# Mutating a nanobody against a Flavobacteriaceae DUF7793 protein

An asparagine sits on a short loop between two strands of the target, a DUF7793 domain-containing protein from Flavobacteriaceae. This loop and the neighbouring helices form the site for a 115-residue nanobody. All structures here are computed, and each statement about binding is a prediction drawn from a modelled interface, not a measurement.

Target sequence, possibly one domain of the protein: MTSEKDIIQFDRAKLWTENGILFCQIRNTNVNLNLEIETLDNYINAVVKLCNGKPMPFLIDLRSSQGTILNPAAKLLAGNNDLKKLRLSEAFIINSIKMKLLINSYKRIFEPVTPFQIFDNLKDGLEYCIKIKNDYYDGER

Starting nanobody: QVQLQESGGGLVQAGGSLRLSCAASGSFFSNRGKTWYRQAPGKQREWVATMLTSGEPYYASSVEGRFTLSRDNAKNTVYLQMNSLKPEDTAVYYCNLFRNRVDYWGQGTQVTVSS

Structure prediction before any mutation:
Amino acid sequence: MTSEKDIIQFDRAKLWTENGILFCQIRNTNVNLNLEIETLDNYINAVVKLCNGKPMPFLIDLRSSQGTILNPAAKLLAGNNDLKKLRLSEAFIINSIKMKLLINSYKRIFEPVTPFQIFDNLKDGLEYCIKIKNDYYDGER
Amino acid sequence: QVQLQESGGGLVQAGGSLRLSCAASGSFFSNRGKTWYRQAPGKQREWVATMLTSGEPYYASSVEGRFTLSRDNAKNTVYLQMNSLKPEDTAVYYCNLFRNRVDYWGQGTQVTVSS
Repeated sequence: MTSEKDIIQFDRAKLWTENGILFCQIRNTNVNLNLEIETLDNYINAVVKLCNGKPMPFLIDLRSSQGTILNPAAKLLAGNNDLKKLRLSEAFIINSIKMKLLINSYKRIFEPVTPFQIFDNLKDGLEYCIKIKNDYYDGER
Repeated sequence: QVQLQESGGGLVQAGGSLRLSCAASGSFFSNRGKTWYRQAPGKQREWVATMLTSGEPYYASSVEGRFTLSRDNAKNTVYLQMNSLKPEDTAVYYCNLFRNRVDYWGQGTQVTVSS
């Protein structure tokens, strides 16, 4: 993948790689709980394409997102075999207690394996992801 | 070989200032975000600051308020202005760029802060 393939933009999401981190910015102010499986599948395919076989920490910015995730979507996200190979960790950036509870429920019920932390600002989330990347690839320098 | 080239290190007294430069040779690295790391003897490499490709700067808590990132796109160079330097800032400083799933590193520049 060249520099022109580092960003994939959707109507309600922006996905890109930078600094060895997979960034997901979700801007859905009206998350439909029946978010079409096709739409979620498109996001997953974009992540897989952007990572291109290189495991990365995921920085997931949900500060401009509202709503929830229903069981079918949660199962698809949690169970995708390609994502399991690629997501080293997850940093969730939030600004509400509702979203914190949602993430903790999702992680407990559906996806307890991937290490994660929840932050209220991008800086702390970025620092966490940088540490995870460096720890995982420590022998490459 | 295309390289990242750090410069601007040196010996400075506590409270002093230095400006580090990371110049990229070649269009492959043009206008891309850059990250500064540092490594003191016997310690793990430590993240210092990142300028994302967007131009947004982020700093480790230990340097925030004292260090400032900037860039000159015409020179394909990112700068780290280091003010109010402390002996704890003594380290070799490395510039890093991530592109096409690969990390690229400079050779490092020594910063020594005496009390």

Residues are numbered sequentially along each chain, not by an antibody scheme. Each step mutates the nanobody's parent sequence, meaning the best design so far, and is compared with it.

## Step 1: T35N

T35, in CDR1, hydrogen bonds to that loop asparagine, target N19. Changing it to asparagine makes predicted affinity fall sharply, and the complex can no longer be modelled reliably. Both side chains can form hydrogen bonds, so threonine's short, branched shape may be what suits this position.

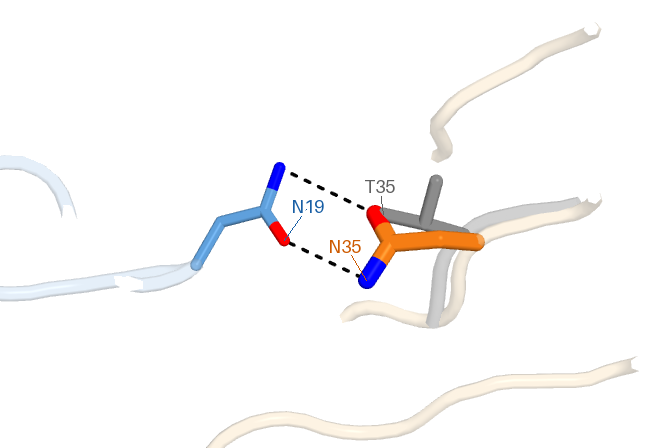
T35N beside target N19, with the old side chain gray, the new one orange and target residues blue. Throughout, dashed lines are the polar contacts of just the one model drawn; the text counts only contacts that most of the models share.

## Step 2: R32G, F98Y, R101G

CDR1's R32 grazes target S3 and D6. In CDR3, F98 rests against target N19, G20, K54 and M56, while R101 lies along target N52 and K54 and hydrogen bonds to the backbone of target L50.

The variant scores below the parent sequence, and its placement is uncertain. Two glycines remove side chains and add flexibility, a plausible cost, although the three effects cannot be separated.

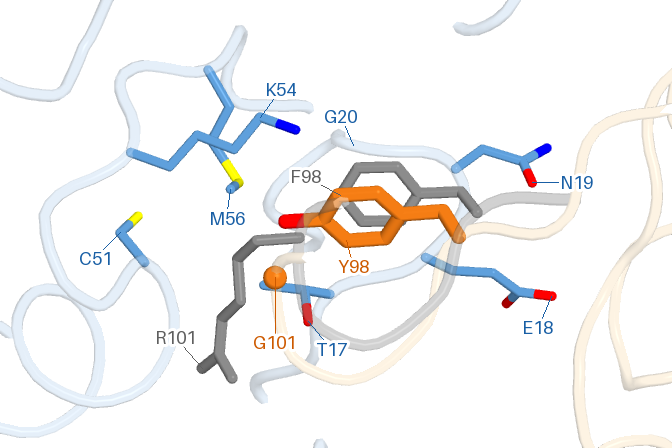
F98Y and R101G with target T17, E18, N19, G20, C51, K54 and M56.

## Step 3: L52M, R99Y, R101F

L52, in CDR2, leans on target E18. R99 hydrogen bonds to target S3, and R101 lies along target N52 and K54. Together, these mutations are expected to enhance affinity, and the variant becomes the parent sequence.

M52 keeps E18 and also reaches target F23, F101 covers target K54 and M56, and Y99 only brushes target D6. Elsewhere, nanobody R45 gains a salt bridge to target D138, while D103 loses one to target K133 and F98 leaves K54. Flexible methionine suits an aromatic neighbour, and trading arginine for a ring removes a positive charge beside K54. Either could contribute.

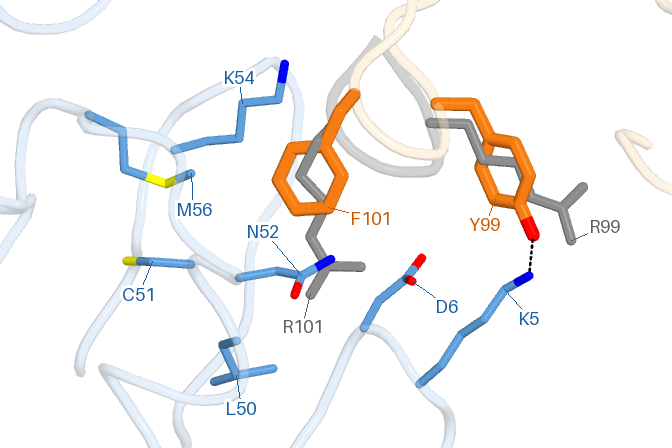
R101F and R99Y with target K5, D6, L50, C51, N52, K54 and M56.

## Step 4: T35S, M52Y, D103Q

T35 now makes only light contact with target N19, M52 spans target E18 and F23, and CDR3's D103 has no lasting partner. The variant scores far below the parent sequence, with no dependable binding arrangement. Losing threonine's methyl group or crowding F23 with a rigid ring could be responsible.

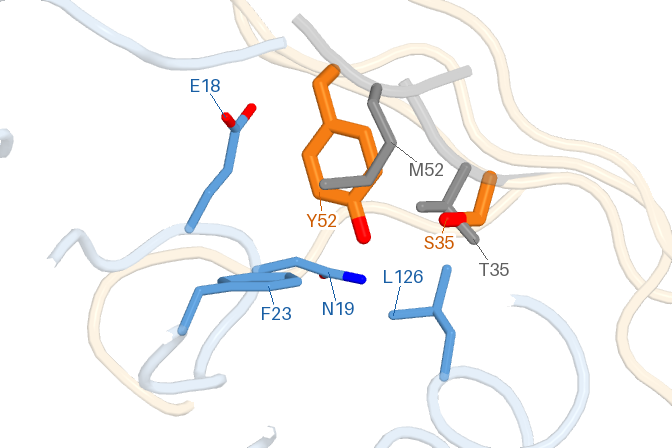
M52Y and T35S with target E18, N19, F23 and L126.

## Step 5: G33S

G33, in CDR1, sits at the edge of target E18. Giving it a serine side chain is expected to reduce affinity greatly. S33 makes faint contact with E18 and target N19, which does not explain so large a loss.

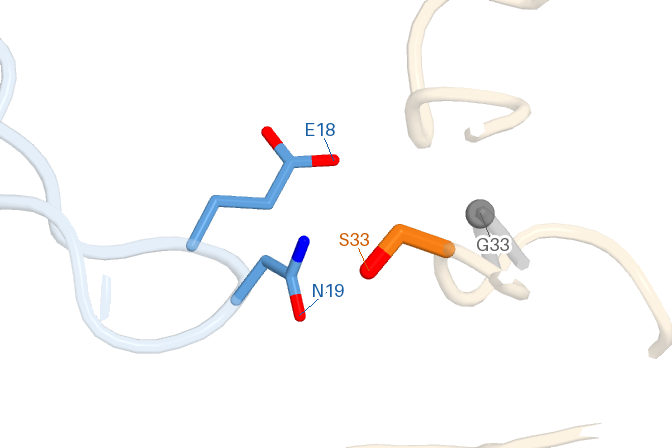
G33S beside target E18 and N19.

## Step 6: M52F, F98L, F101Y

M52 contacts target E18 and F23, F98 lies over target N19 and G20, and F101 covers target K54 and M56. With all three replaced, predicted affinity falls steeply and the model finds no convincing fit. The side chains remain largely nonpolar, which suggests that shape matters as well as hydrophobicity.

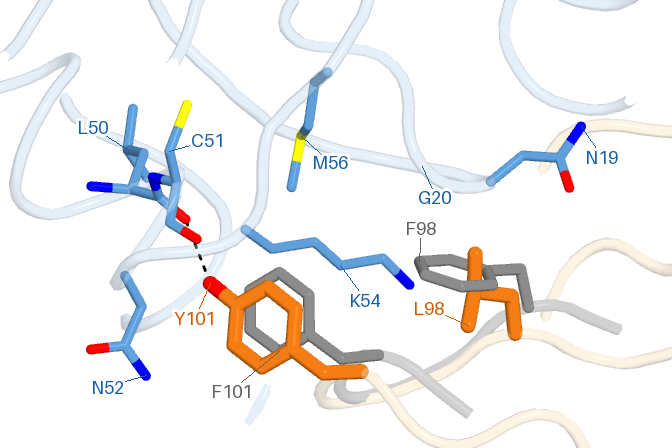
F101Y and F98L with target N19, G20, L50, C51, N52, K54 and M56.

## Step 7: N31L, T50L, F98W

CDR1's N31 has no regular target contact, CDR2's T50 skims target N19 and I130, and F98 rests on target N19 and G20. The variant scores level with the parent sequence, which is retained.

Nanobody L50 meets target L126, W98 spreads across target T17 through G20 and M56, and L31 still has no partner. The added contact brings no net gain, so favourable and unfavourable effects may be cancelling.

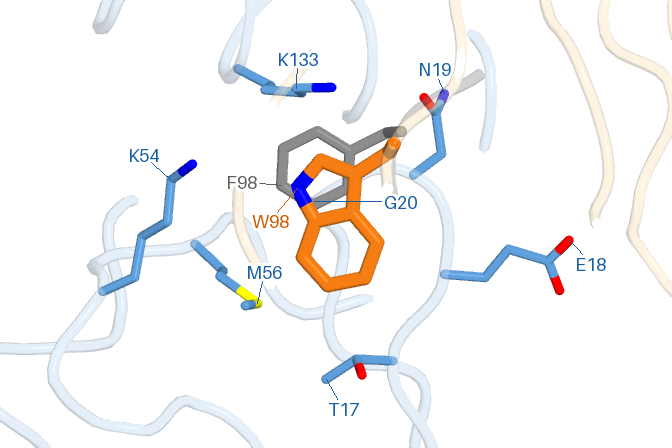
F98W with target T17, E18, N19, G20, K54, M56 and K133.

## Step 8: R32S, F98H, F101A

R32 lightly touches target D6, while F98 covers target N19 and G20 and F101 covers target K54 and M56. These mutations are expected to reduce affinity severely, and the modelled complex is unreliable. Histidine is smaller and more polar than phenylalanine, and alanine has no ring, so lost nonpolar surface is a likely contributor.

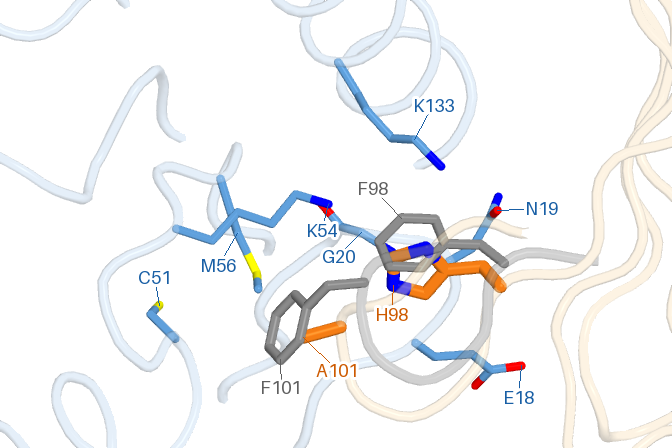
F98H and F101A with target E18, N19, G20, C51, K54, M56 and K133.

## Step 9: G33H, F98L, Y99F

G33 borders target E18, F98 sits on target N19 and G20, and Y99 brushes target D6. The variant scores far below the parent sequence and cannot be placed with confidence. Histidine may be too bulky at position 33, or leucine may cover the target loop less well than a flat ring.

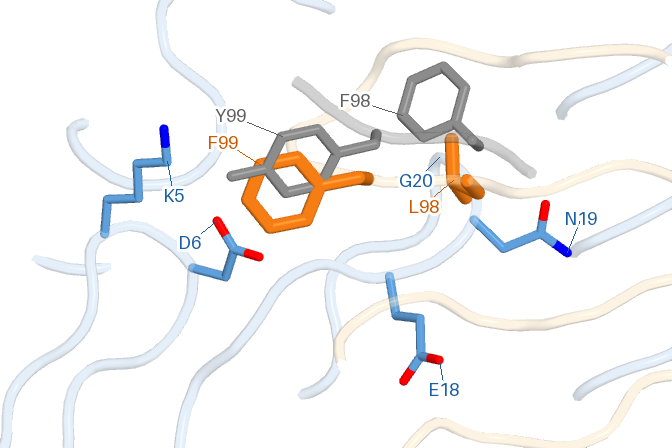
F98L and Y99F, laid onto the parent sequence's pose, with target K5, D6, E18, N19 and G20.

## Step 10: T50L, F98W

Two mutations from step 7 return, with N31 left intact. In the parent sequence, T50 skims target N19 and I130, and F98 covers target N19 and G20. Predicted affinity rises, and both mutations are carried forward.

Nanobody L50 makes a hydrophobic contact with target L126. The broader ring of W98 extends to target T17, E18 and M56, and nanobody D103 regains its salt bridge to target K133. Fuller surface coverage probably explains the pair's benefit. The comparison with step 7 suggests that N31L offset it, though not through any evident target contact.

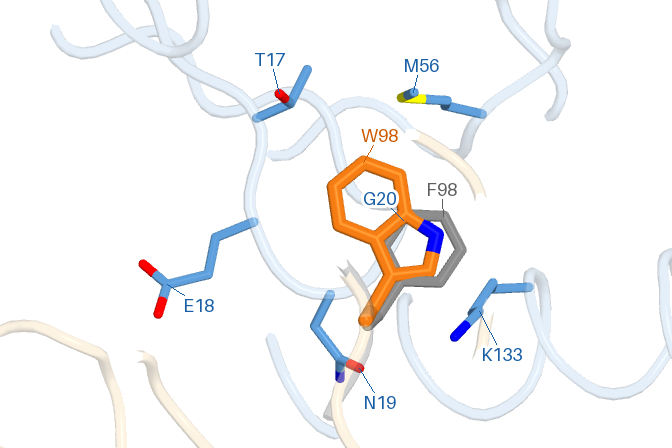
F98W with target T17, E18, N19, G20, M56 and K133.

## Step 11: G33S

G33 still sits at the edge of target E18, and serine is tried in the new background. Predicted affinity is essentially unchanged, so glycine stays.

S33 now rests against E18, and nanobody T35 recovers its hydrogen bond to target N19. The same mutation was costly in step 5, so its effect appears to depend on the residues at 50 and 98.

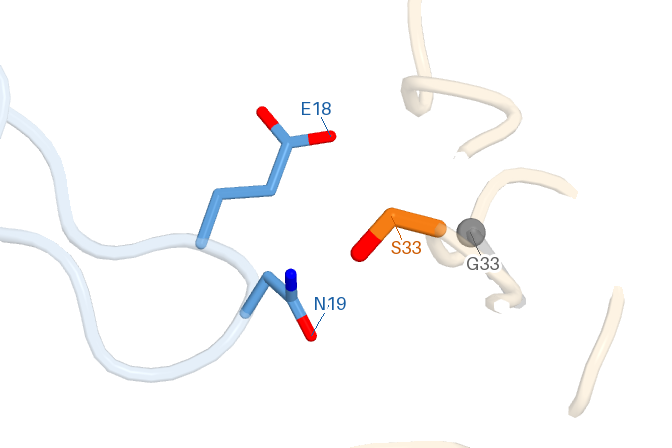
G33S with target E18 and N19.

## Step 12: F101I

In the current parent sequence, F101 covers target C51, N52, K54 and M56. The isoleucine variant scores below it.

I101 keeps N52 and K54 and forms a backbone hydrogen bond to K54, but gives up C51 and M56. Nanobody W98 loses target E18 and M56, and the salt bridge from D103 to target K133 breaks. New hydrogen bonds from nanobody T35 and Y37 do not compensate. The ring probably both fills this patch and helps position W98.

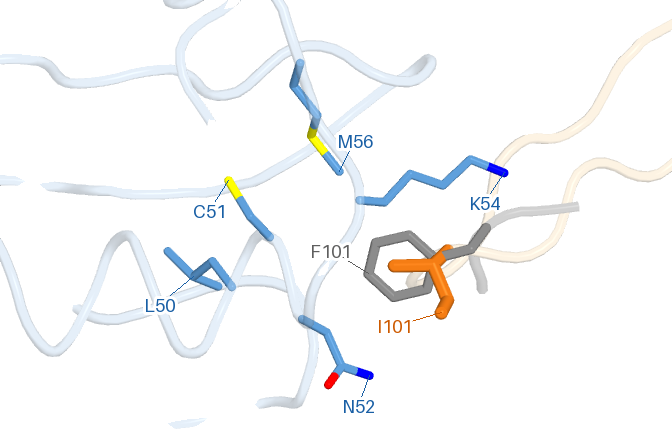
F101I with target L50, C51, N52, K54 and M56.

## Step 13: R32F, L50F, Y58W

R32 now forms a salt bridge with target D6. In CDR2, L50 touches target L126, and Y58 lies along target L122, K123 and L126. Predicted affinity falls a long way, and no trustworthy complex emerges. Enlarging two side chains that share L126 may overcrowd the helix face, though the change at 32 could also contribute.

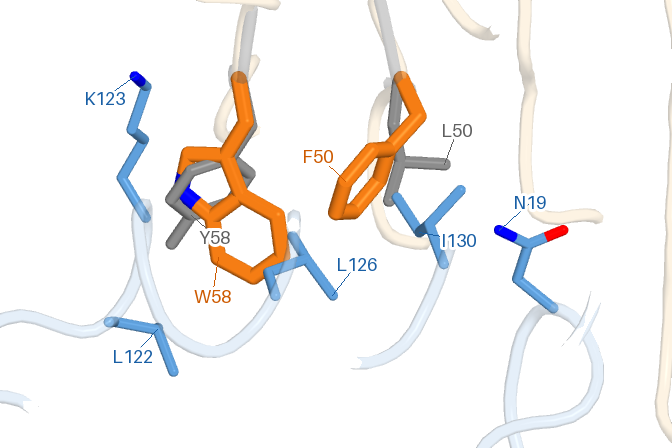
Y58W and L50F, laid onto the parent sequence's pose, with target N19, L122, K123, L126 and I130.

## Step 14: R32H

Here R32, the salt bridge partner of target D6, is changed alone. The histidine variant scores about the same as the parent sequence and is not adopted.

H32 holds no steady contact, and a like-charge approach between nanobody R45 and target R141 disappears. The salt bridge may be worth little, or its loss may be balanced by the relieved repulsion.

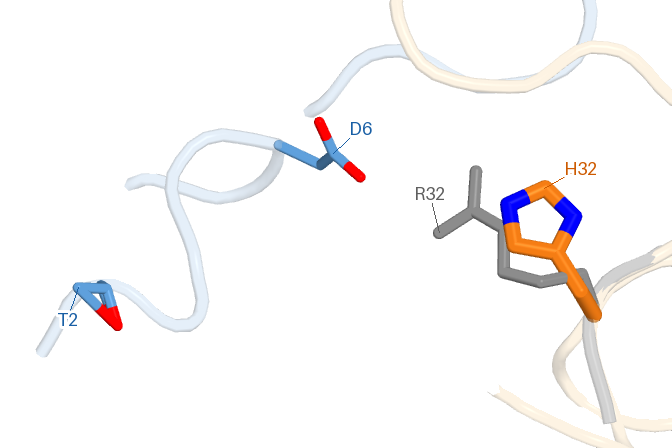
R32H with target T2 and D6.

## Step 15: R32H, G33I, T35D

R32 pairs with target D6, while G33 and T35 lightly touch target E18 and N19, respectively. This combination is expected to reduce affinity drastically, leaving the binding mode unresolved. Since R32H alone was neutral, suspicion falls on the bulk of I33 or the negative charge of D35 near the loop that follows E18.

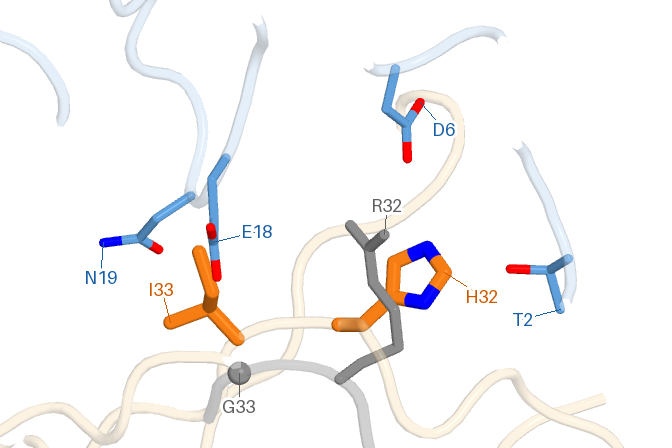
R32H and G33I, laid onto the parent sequence's pose, with target T2, D6, E18 and N19.

## Step 16: Y59V

Y59, in CDR2, has only marginal contact with target K123. With valine here, predicted affinity rises, and the variant becomes the parent sequence.

V59 is just as peripheral, but nearby framework residue S61 gains a backbone hydrogen bond to target E127. The benefit may be indirect, with the smaller side chain letting this segment settle against the helix.

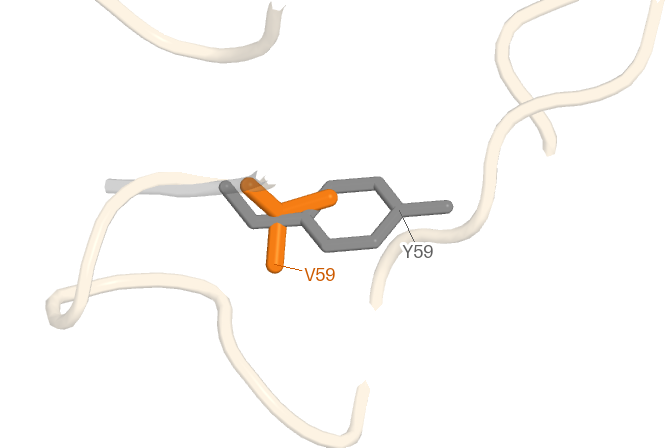
Y59V, with no target residue close enough to be drawn.

## Step 17: Y58W

Y58 lies along target L122, K123 and L126. Enlarging it to tryptophan is expected to reduce affinity, so tyrosine stays.

W58 touches the same residues, while nanobody W98 loses target E18. The larger ring finds no new partner and may shift the nanobody enough to disturb its fit elsewhere.

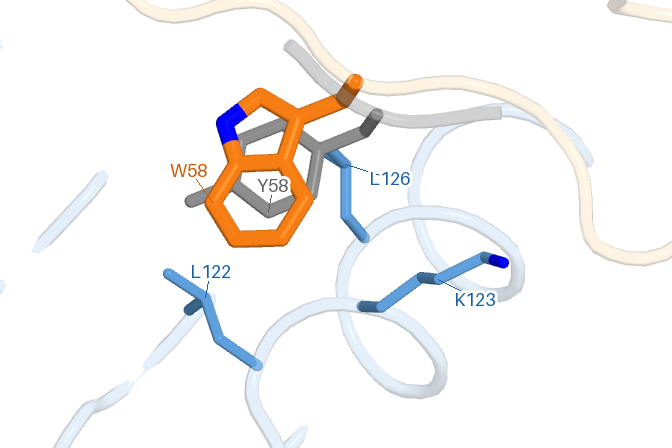
Y58W with target L122, K123 and L126.

## Step 18: V59T

V59 only grazes target K123. Replacing it with threonine leaves predicted affinity about where it was, and valine is kept. T59 makes the same faint contact, suggesting that a small, branched shape matters more here than polarity.

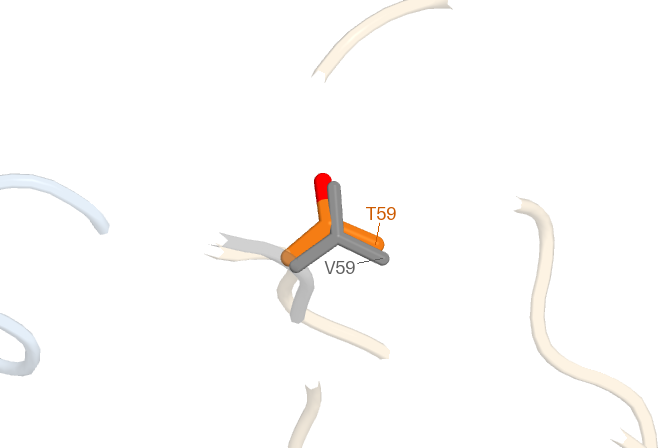
V59T, with no target residue near enough to be shown.

## The resulting design

The best design is that of step 16, carrying T50L, L52M, Y59V, F98W, R99Y and R101F. It scores far above the starting nanobody, and its interface is predicted with confidence.

Final nanobody: QVQLQESGGGLVQAGGSLRLSCAASGSFFSNRGKTWYRQAPGKQREWVALMMTSGEPYVASSVEGRFTLSRDNAKNTVYLQMNSLKPEDTAVYYCNLWYNFVDYWGQGTQVTVSS

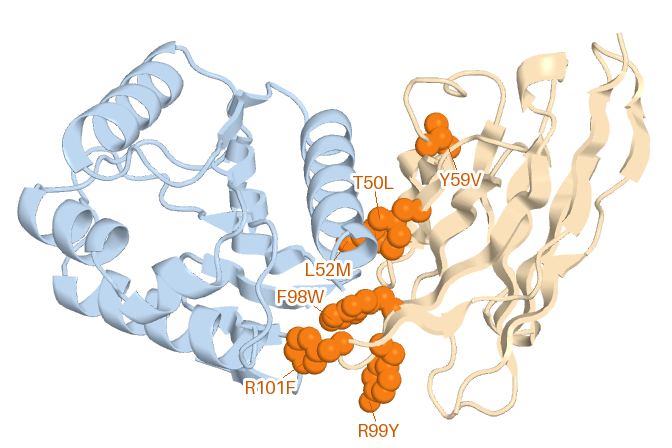
The whole final complex, with the target pale blue, the nanobody pale orange and side chains that differ from the start as orange spheres.

## What the predictions favour

On one side of the site, the predictions favour aromatic rings in CDR3: tryptophan at 98 across target T17 through G20 and M56, and phenylalanine at 101 over target C51, N52, K54 and M56. In CDR2, methionine at 52 spans target E18 and F23, and T53 hydrogen bonds to E18.

Against the target's helical face, they favour leucine at 50, tyrosine at 58 and a small, branched residue at 59. The framework completes this surface: W47 rests on target E127 and I130, Y37 hydrogen bonds to target N134, S61 bonds to target K123 and E127, and E64 pairs with K123. The salt bridge from R32 to target D6 appears optional.

The predictions argue for keeping threonine at 35, since every variant replacing it scores far lower, and for keeping position 33 small, with glycine the safest choice. They disfavour isoleucine at 101 and tryptophan at 58. Smaller side chains at 98 and rings at 52 also warrant caution, although these were tried only alongside other mutations.